# Redesigning a minibinder for a Methanobrevibacter Brix domain protein

The target is a probable Brix domain-containing ribosomal biogenesis protein from Methanobrevibacter.

Target sequence: MLISTSRKPSQKTRKFCKNLAHATGFTSVNRGKMNMRELLLKALEVDEYNLAIVNEIKGNPSRISFYSNKGEILLTLLIGATIENEKMNIAPSQLKIVSEVDELNVLGEIFDFDLVDKAEDNYILISKSDDSPARIYFINKFGDRLNFQINVKKIIEVSND

Starting minibinder: QTILERMAEQERIYLEMAEFFEENAENNEPLKDFPDPGDSVEDILEALYEDFQDEMKDQFGDQ

The predicted pose of the binder on its target:
């Protein structure tokens, strides 16, 4: 998946995108002056399928929107995220997803990672949360949970009709 | 998916986001889970609307 931002992103938003790319093996690119069509062409150029756009509110990463390679919206998440430097120690080519939140099972298809019932290490954990719809954790190849995590405050699914 | 359907979907998503922030403000609770404590919901909604306008121009402005 290609990761980019709204225009003129803050350092916090740039950091979030770098952390997400490092944890997943996805490619992050600077938005620059690219429009949506140019971003989708950039995704194809680097052999990525889907596009994630990170928007901010007052300099903080606050939304991730996922698009197909045709520019159709697939999912929108309102978020809060940790902005920390750490060694990821993830093998991105072998990442799996363990999901406790059915509305987010679609991330298996969007990320192109296997959705599995259980894993010991090297996986993304989509966990239920008491104060939000979900939290997304990253478990490294040693079975350790990273400090990098995403609080999913709102899940906006695509319309069915 | 038609261009009109894509535009309507983006507008629907914008309205859902705006409703989310408005509902949190109406409960008279602090917006503690937002990126900056102390941002007013009005500032958040203004930023959201500006982003929506920019996204619509970015995706559909040549239509």

Every structure and binding outcome here comes from computational prediction, and none has been measured.

## Variant 1

The Gln1→Met/Glu9→Gln/Ala47→Ile variant shows essentially unchanged predicted binding. In the binder's first helix, Gln9 gives up glutamate's hydrogen bonds to target Ser159 and rests against target Ile73 and Val158. In the third helix, the larger Ile47 reaches target Ile57 and Lys58, while at the N terminus Met1 only grazes target Glu72. The gains and losses may cancel, and the starting design remains the running best.

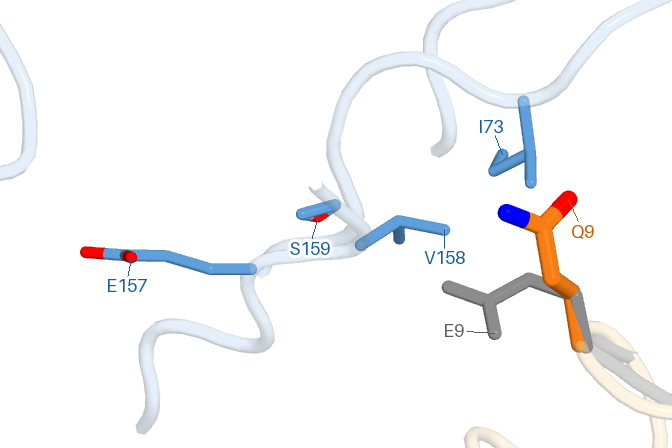
Glu9→Gln, with the old side chain in gray, the new one in orange, and target Ile73, Val158 and Ser159 in blue. Here and below, any dashes link polar atoms that lie close in one sampled model; a bond that most other predictions lack is treated as absent in the text.

## Variant 2

As a variant of the running best, Ile13→Thr/Asp33→Asn/Glu55→Asp/Gln59→Met is a weaker predicted binder. Thr13 keeps its contacts with target Ile73, Thr76 and Ile156, but brings a hydroxyl into this mostly nonpolar patch. In the third helix, the shorter Asp55 still pairs with target Arg63 but loses the hydrogen bond to target Asn55, and Met59 loses the one to target Tyr67. Any of these could contribute.

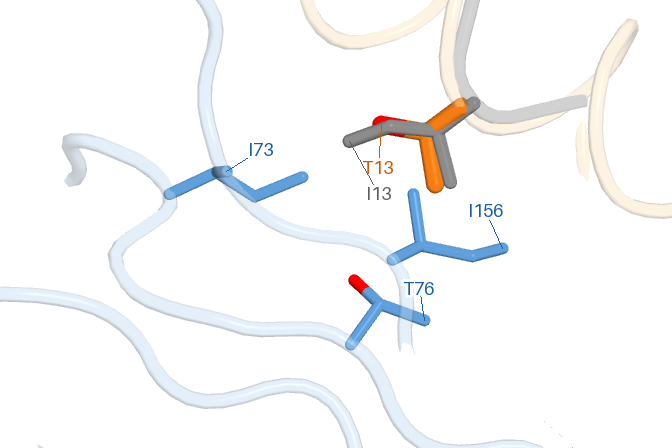
Ile13→Thr beside target Ile73, Thr76 and Ile156.

## Variant 3

Checked in silico, Arg6→Ser/Asp58→Leu/Gln59→Trp looks like a major downgrade. The binder's Asp58 forms salt bridges with target Arg7 and Arg31, which an uncharged leucine cannot replace. Ser6 drops arginine's hydrogen bond to the backbone of target Gly71, and Trp59 touches target Tyr67 without hydrogen bonding to it. The added nonpolar bulk seems a poor trade for these polar links.

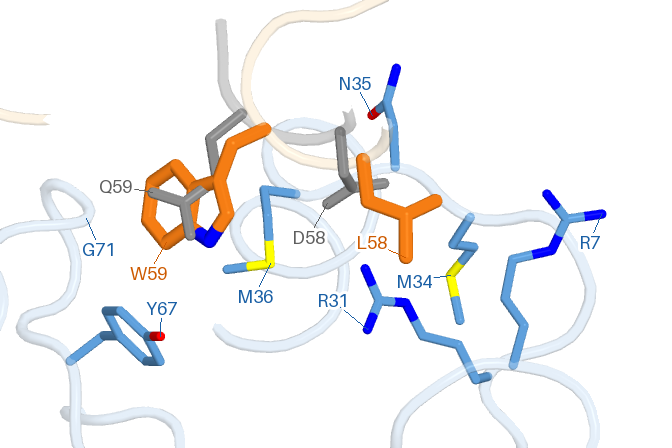
Asp58→Leu and Gln59→Trp with target Arg7, Arg31, Met36 and Tyr67.

## Variant 4

With Gln1→Lys/Arg6→Glu/Gln10→Thr, the modelled interaction is undermined. Reversing the charge at binder position 6 removes the bond to target Gly71 and puts an acid near target Glu72, where repulsion is likely. Neither Lys1 nor Thr10 finds a lasting partner, so the hydrogen bond from position 10 to target Tyr67 also disappears. A new salt bridge between binder Glu16 and target Lys154 apparently cannot compensate.

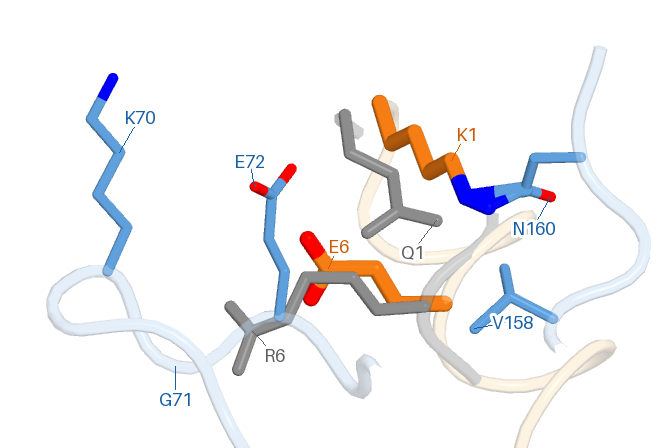
Arg6→Glu and Gln1→Lys near target Lys70, Gly71 and Glu72.

## Variant 5

Summed up briefly, the prediction for Ile13→Leu/Pro35→Ile/Glu55→Phe is much worse. The binder cannot be placed reliably, so only the old contacts offer clues. Phe55 removes the carboxylate that engages target Asn55 and Arg63, a plausible cost. The other swaps reshape side chains that sit against the target's Ile73 patch and Asn60, and may share the blame.

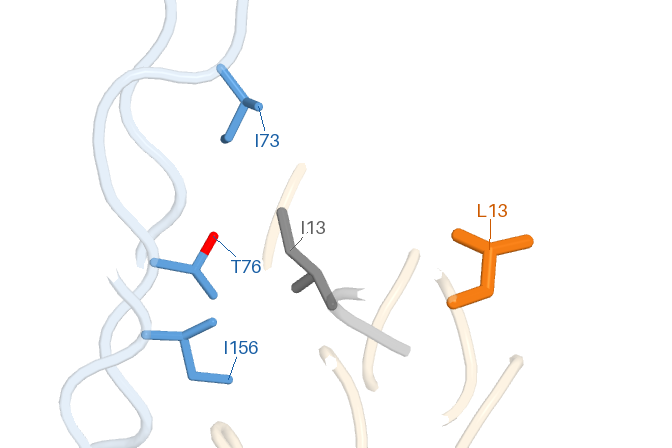
Ile13→Leu overlaid on the running best's pose, with target Ile73, Thr76 and Ile156.

## Variant 6

The sequence containing Met17→Asp/Pro35→Leu/Asp36→Leu/Gln59→Tyr is predicted to bind more loosely. Asp17, in the first helix, gains a salt bridge with target Arg63, but its charge lies against target Leu78, probably a poor place to shed water. Both new loop leucines let go of target Asn60, and Tyr59 lacks glutamine's hydrogen bond to target Tyr67.

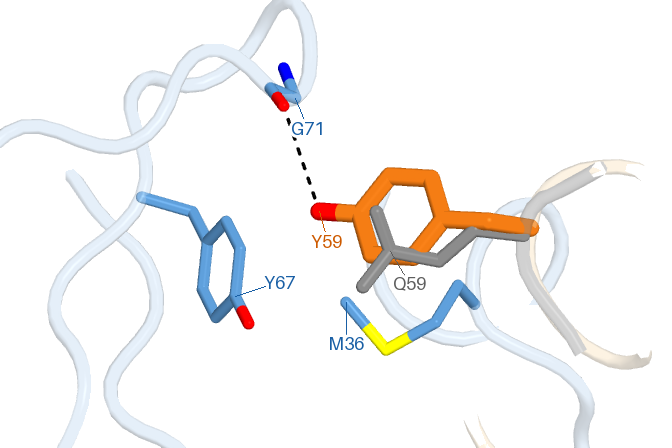
Gln59→Tyr next to target Met36, Tyr67 and Gly71.

## Variant 7

The Gln1→Arg/Met17→Leu/Phe21→Ile/Pro35→Thr variant shows about the same computed binding, and is not carried forward. Leu17 keeps methionine's contacts with target Arg63 and Leu78 and adds target Ile156. Salt bridges appear from binder Arg1 to target Asp161 and from binder Asp33 to target Lys153. These gains may offset the losses, as Ile21 no longer reaches target Ile57 and Leu78, and Thr35 leaves target Asn60.

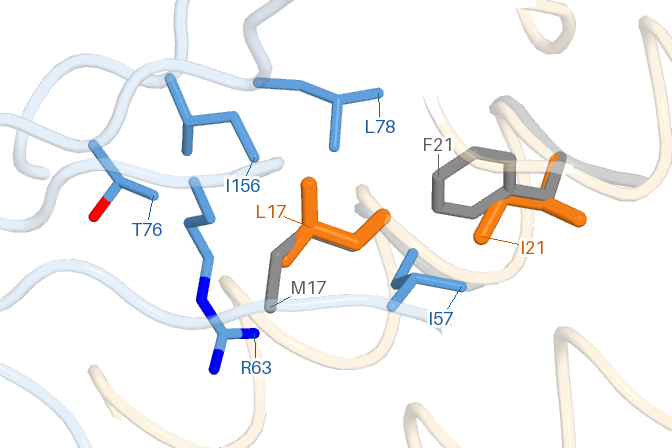
Met17→Leu and Phe21→Ile with target Ile57, Arg63, Leu78 and Ile156.

## Variant 8

Compared with the running best, Gln10→Arg/Arg12→Glu/Phe20→Gln is a far weaker predicted binder, with no dependable docked arrangement. All three swaps alter the first helix's binding face. In the running best, Gln10 hydrogen bonds to target Tyr67, Arg12 bonds to target Glu157 and Ser159, and Phe20 lies across target Leu78, Lys153 and Lys154. Changing charges while removing that aromatic surface is probably too much disruption.

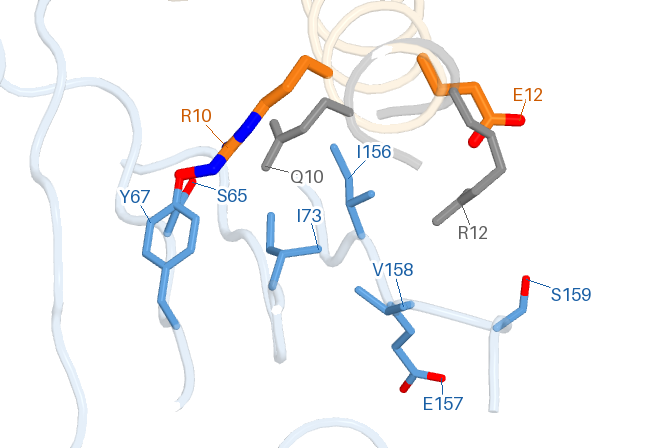
Gln10→Arg and Arg12→Glu with target Tyr67, Ile73, Glu157 and Ser159.

## Variant 9

Checked in silico, Glu9→Gln/Ile13→Val/Pro30→Leu/Ala47→Ile looks like an upgrade, and it becomes the running best. Gln9 trades target Ser159 for contact with target Val158 and a hydrogen bond to target Asn160. The smaller Val13 still meets target Thr76 and Ile156, and Ile47 reaches target Lys58. In the second helix, Leu30 engages target Lys153 through packing and a backbone hydrogen bond, where proline has no consistent contact, and binder Asp33 now pairs with that lysine.

Gln9 and Ile47 also appear in the neutral first variant, which hints that Val13 or Leu30 matters, though neither is tested alone.

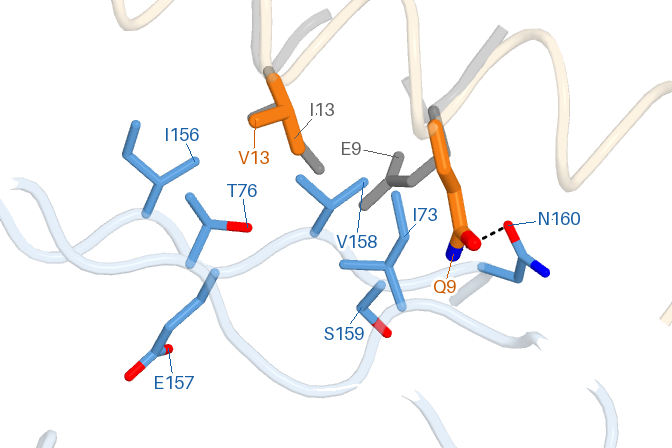
Glu9→Gln and Ile13→Val with target Thr76, Ile156, Val158 and Asn160.

## Variant 10

With Glu5→Thr/Met17→Val/Glu29→Trp/Ile44→Val, the predicted interaction is severely undermined. Val17 touches target Leu78 and Ile156 but falls short of target Arg63. Nearby, binder Val13 slips off target Ile156 and binder Phe20 off target Lys153. Trp29 finds new partners in target Asp131 and Ser132, and Val44 retains target Ile57, so a less snug first helix is one possible explanation.

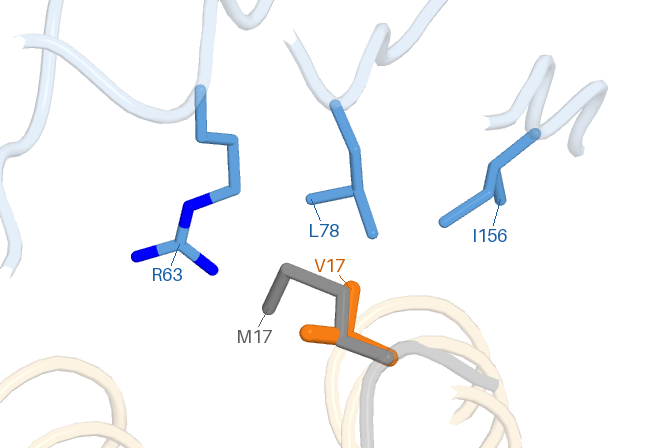
Met17→Val beside target Arg63, Leu78 and Ile156.

## Variant 11

In a word, the prediction for Gln1→His/Glu16→Gln/Met17→Ile is worse. The local contacts explain little: His1 leaves target Glu72, but Gln16 stays on target Ile156, and Ile17 reaches target Arg63, Leu78 and Ile156. The cost may lie farther away, where binder Phe34, Asp43 and Ile44 lose interactions with target Asn60, Lys58 and Ile57, respectively.

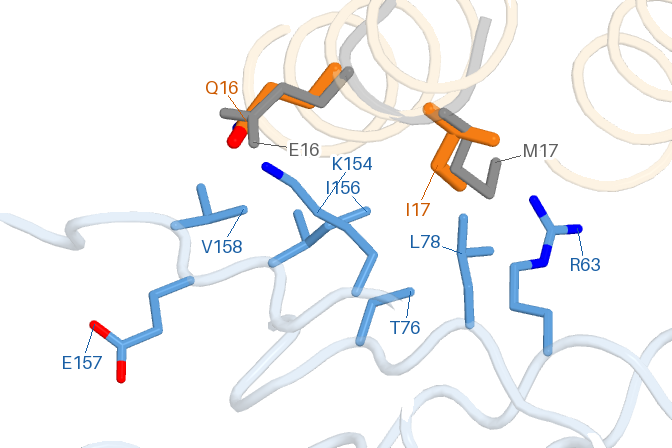
Met17→Ile and Glu16→Gln with target Arg63, Leu78, Lys154 and Ile156.

## Variant 12

The sequence containing Glu5→His/Arg6→Asn/Asp51→Leu/Asp58→Asn is expected to bind far more loosely, and yields no trustworthy complex. Binder positions 5 and 6 only brush the target in the running best, so suspicion falls on the third helix. There Asp51 pairs with target Arg63, and Asp58 with target Arg7 and Arg31. Both charges are removed, even though asparagine preserves aspartate's approximate shape.

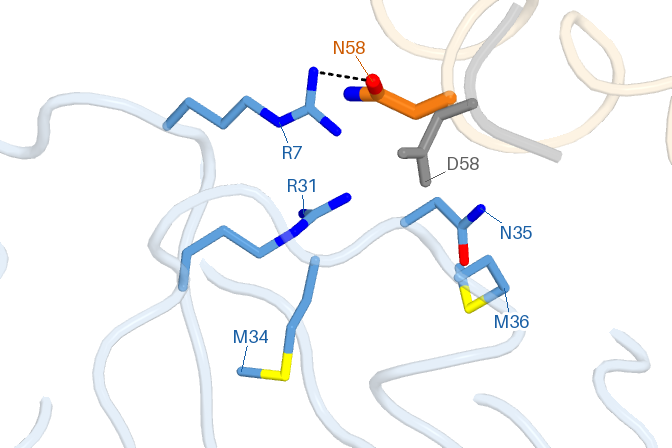
Asp58→Asn with target Arg7, Arg31, Asn35 and Met36.

## Variant 13

The Phe34→Tyr/Pro35→Ser/Asp39→Ile variant shows improved predicted binding and takes over as the running best. Tyr34, in the second helix, keeps the ring's contacts with target Ile57, Ser62 and Lys153 and the backbone hydrogen bond to target Asn60. It also bonds to the backbone of target Ile79, which phenylalanine's side chain cannot do without a hydroxyl.

In the following loop, Ser35 and Ile39 lie against target Lys58, although the salt bridges to it from binder positions 39 and 43 are lost. The new hydrogen bond is an appealing explanation, but the loop swaps may contribute too.

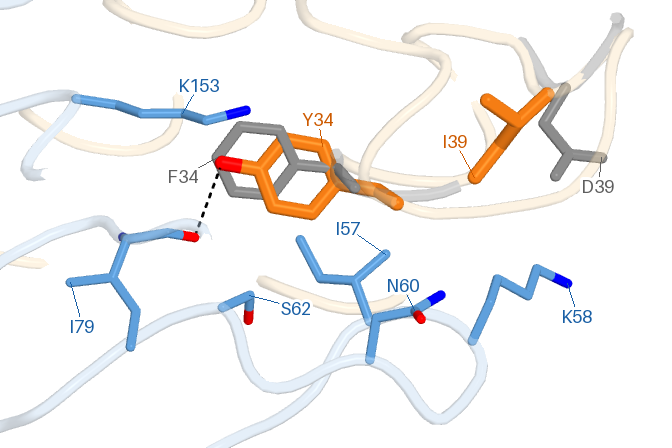
Phe34→Tyr and Asp39→Ile with target Ile57, Lys58, Ser62, Ile79 and Lys153.

## Variant 14

As a variant of the new running best, Gln9→Val/Leu30→Ala/Ile47→Leu/Gln59→Tyr is a weaker predicted binder. Val9 adds contact with target Ile73 but cannot hydrogen bond to target Asn160. Leu47 keeps target Lys58 and loses target Ile57. Tyr59 stays against target Met36 and, as in variant 6, forfeits the bond to target Tyr67, suggesting that glutamine's amide suits this spot better than a ring.

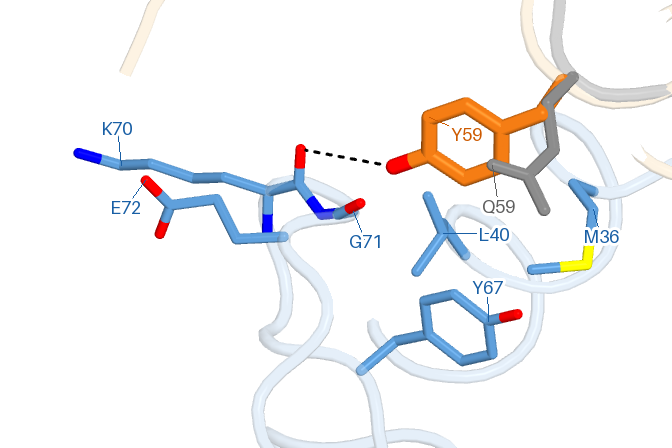
Gln59→Tyr among target Met36, Leu40, Tyr67 and Gly71.

## Variant 15

In silico, Arg6→His/Gln9→Tyr/Glu55→Trp looks like a steep downgrade. Tyr9 is well connected, adding hydrogen bonds to target Thr76 and the backbone of target Ile156. However, Trp55 abandons the salt bridge with target Arg63, His6 loses the bond to target Gly71, and binder Gln10 loses its bond to target Tyr67. Rich contacts at one position apparently cannot make up for these losses.

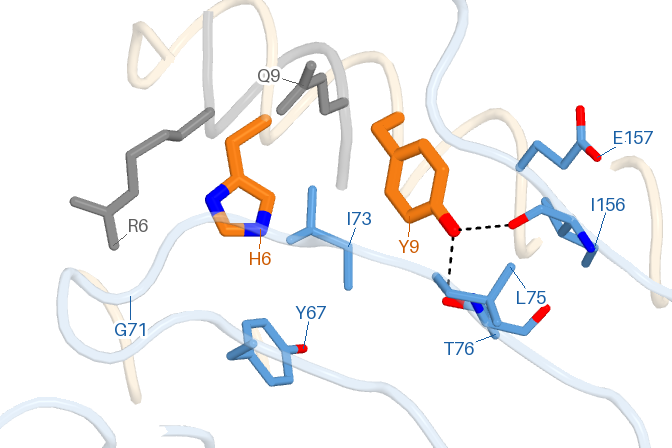
Gln9→Tyr and Arg6→His with target Gly71, Ile73, Thr76 and Ile156.

## Variant 16

With Gln10→Arg/Ile39→Ser/Ile44→Leu/Glu55→Asp, the modelled interaction is greatly weakened. Asp55 keeps its charge yet no longer pairs with target Arg63, so glutamate's extra length may make that bridge more dependable. Arg10 hydrogen bonds to target Gly71 instead of target Tyr67, while binder Arg6 loses its own bond to that glycine. Ser39 and Leu44 merely skim target Lys58 and Ile57, respectively.

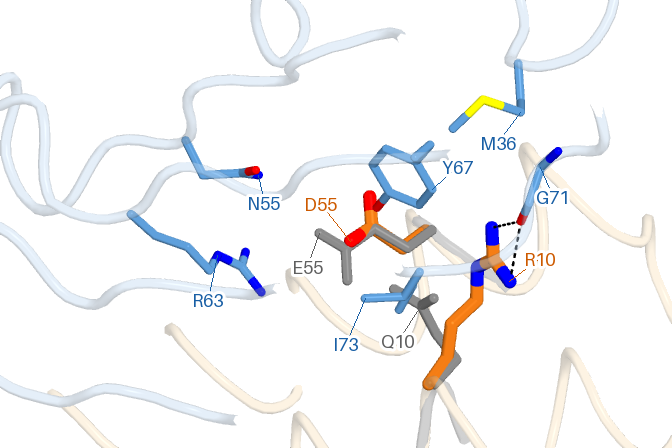
Gln10→Arg and Glu55→Asp with target Asn55, Arg63, Tyr67 and Gly71.

## Variant 17

The short verdict on Gln1→His/Gln10→Glu/Arg12→Ser/Phe21→Ser is much worse predicted binding. Its position on the target is too uncertain to read new contacts. The small serines remove side chains that cover target Val158 (from position 12) and target Ile57 and Leu78 (from position 21), while Glu10 adds charge at the position facing target Tyr67 and Ile73. The combined effect probably loosens the first helix.

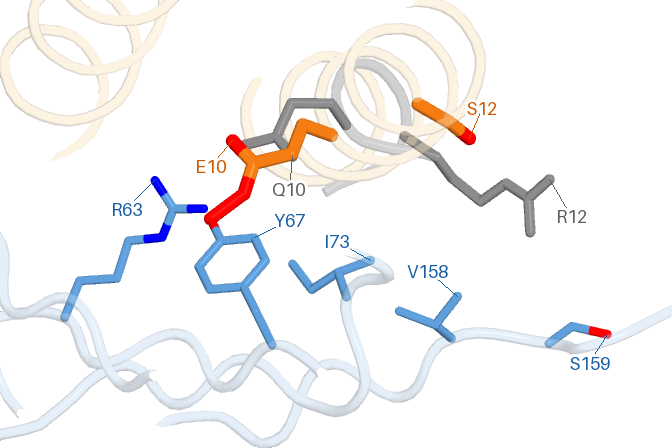
Gln10→Glu and Arg12→Ser with target Tyr67, Ile73 and Val158.

## Variant 18

The sequence containing Glu16→Arg/Leu30→Phe/Tyr34→Pro is predicted to bind much more loosely, and no convincing binding mode emerges. Pro34 removes the ring that sits among target Ile57, Ser62 and Lys153, along with the bond to target Ile79, and may distort the second helix. The charge reversal beside target Ile156 and the bulkier Phe30 near target Lys153 could also hurt.

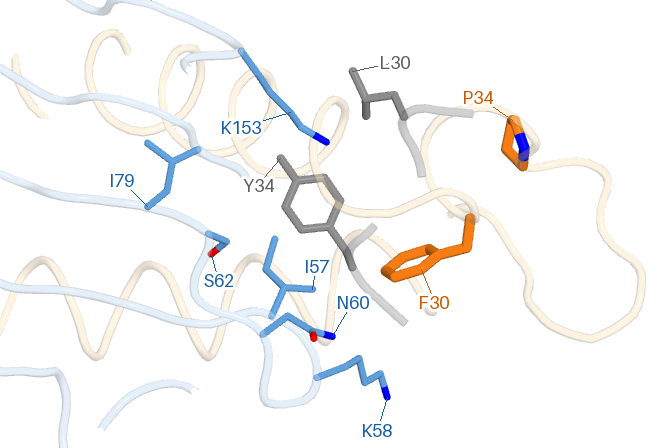
Tyr34→Pro and Leu30→Phe overlaid on the running best's pose, with target Ile57, Ser62, Ile79 and Lys153.

## What the predictions favor

The best design overall is variant 13, which has a confidently modelled interface and better predicted binding than the start. It carries Glu9→Gln/Ile13→Val/Pro30→Leu/Ala47→Ile from variant 9, plus Phe34→Tyr/Pro35→Ser/Asp39→Ile.

Final sequence: QTILERMAQQERVYLEMAEFFEENAENNELLKDYSDPGISVEDILEILYEDFQDEMKDQFGDQ

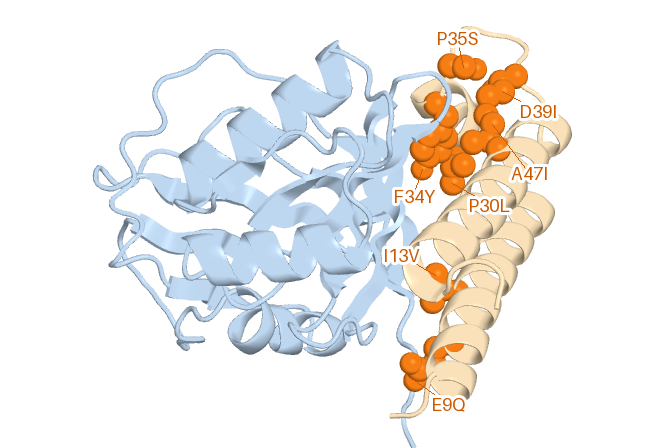
The final complex, with the target in pale blue, the binder in pale orange, and side chains that differ from the start as orange spheres.

Because the swaps always come in groups, preferences at single positions are inferences. The predictions favor acids on the binder's third helix: Asp51 and Glu55 facing target Arg63, and Asp58 facing target Arg7 and Arg31. They also favor glutamines at binder positions 10 and 59 to hydrogen bond with target Tyr67, and arginine at 6 to reach target Gly71. Every variant that alters one of these fares worse.

The target's nonpolar surface appears to suit a compact valine at binder position 13, methionine or perhaps leucine at 17, phenylalanine at 20, and isoleucines at 44 and 47. At binder position 34, tyrosine supplies both a ring for packing and a hydroxyl for the target's backbone. Binder positions 1, 9 and 35 seem more forgiving.

The predictions argue against neutralizing the third helix's acids, shortening Glu55, replacing Gln59 with an aromatic, putting aspartate or a beta-branched residue at position 17, or placing proline at 34. Extra bulk is best added where it leaves the links to the target's arginines and Tyr67 intact.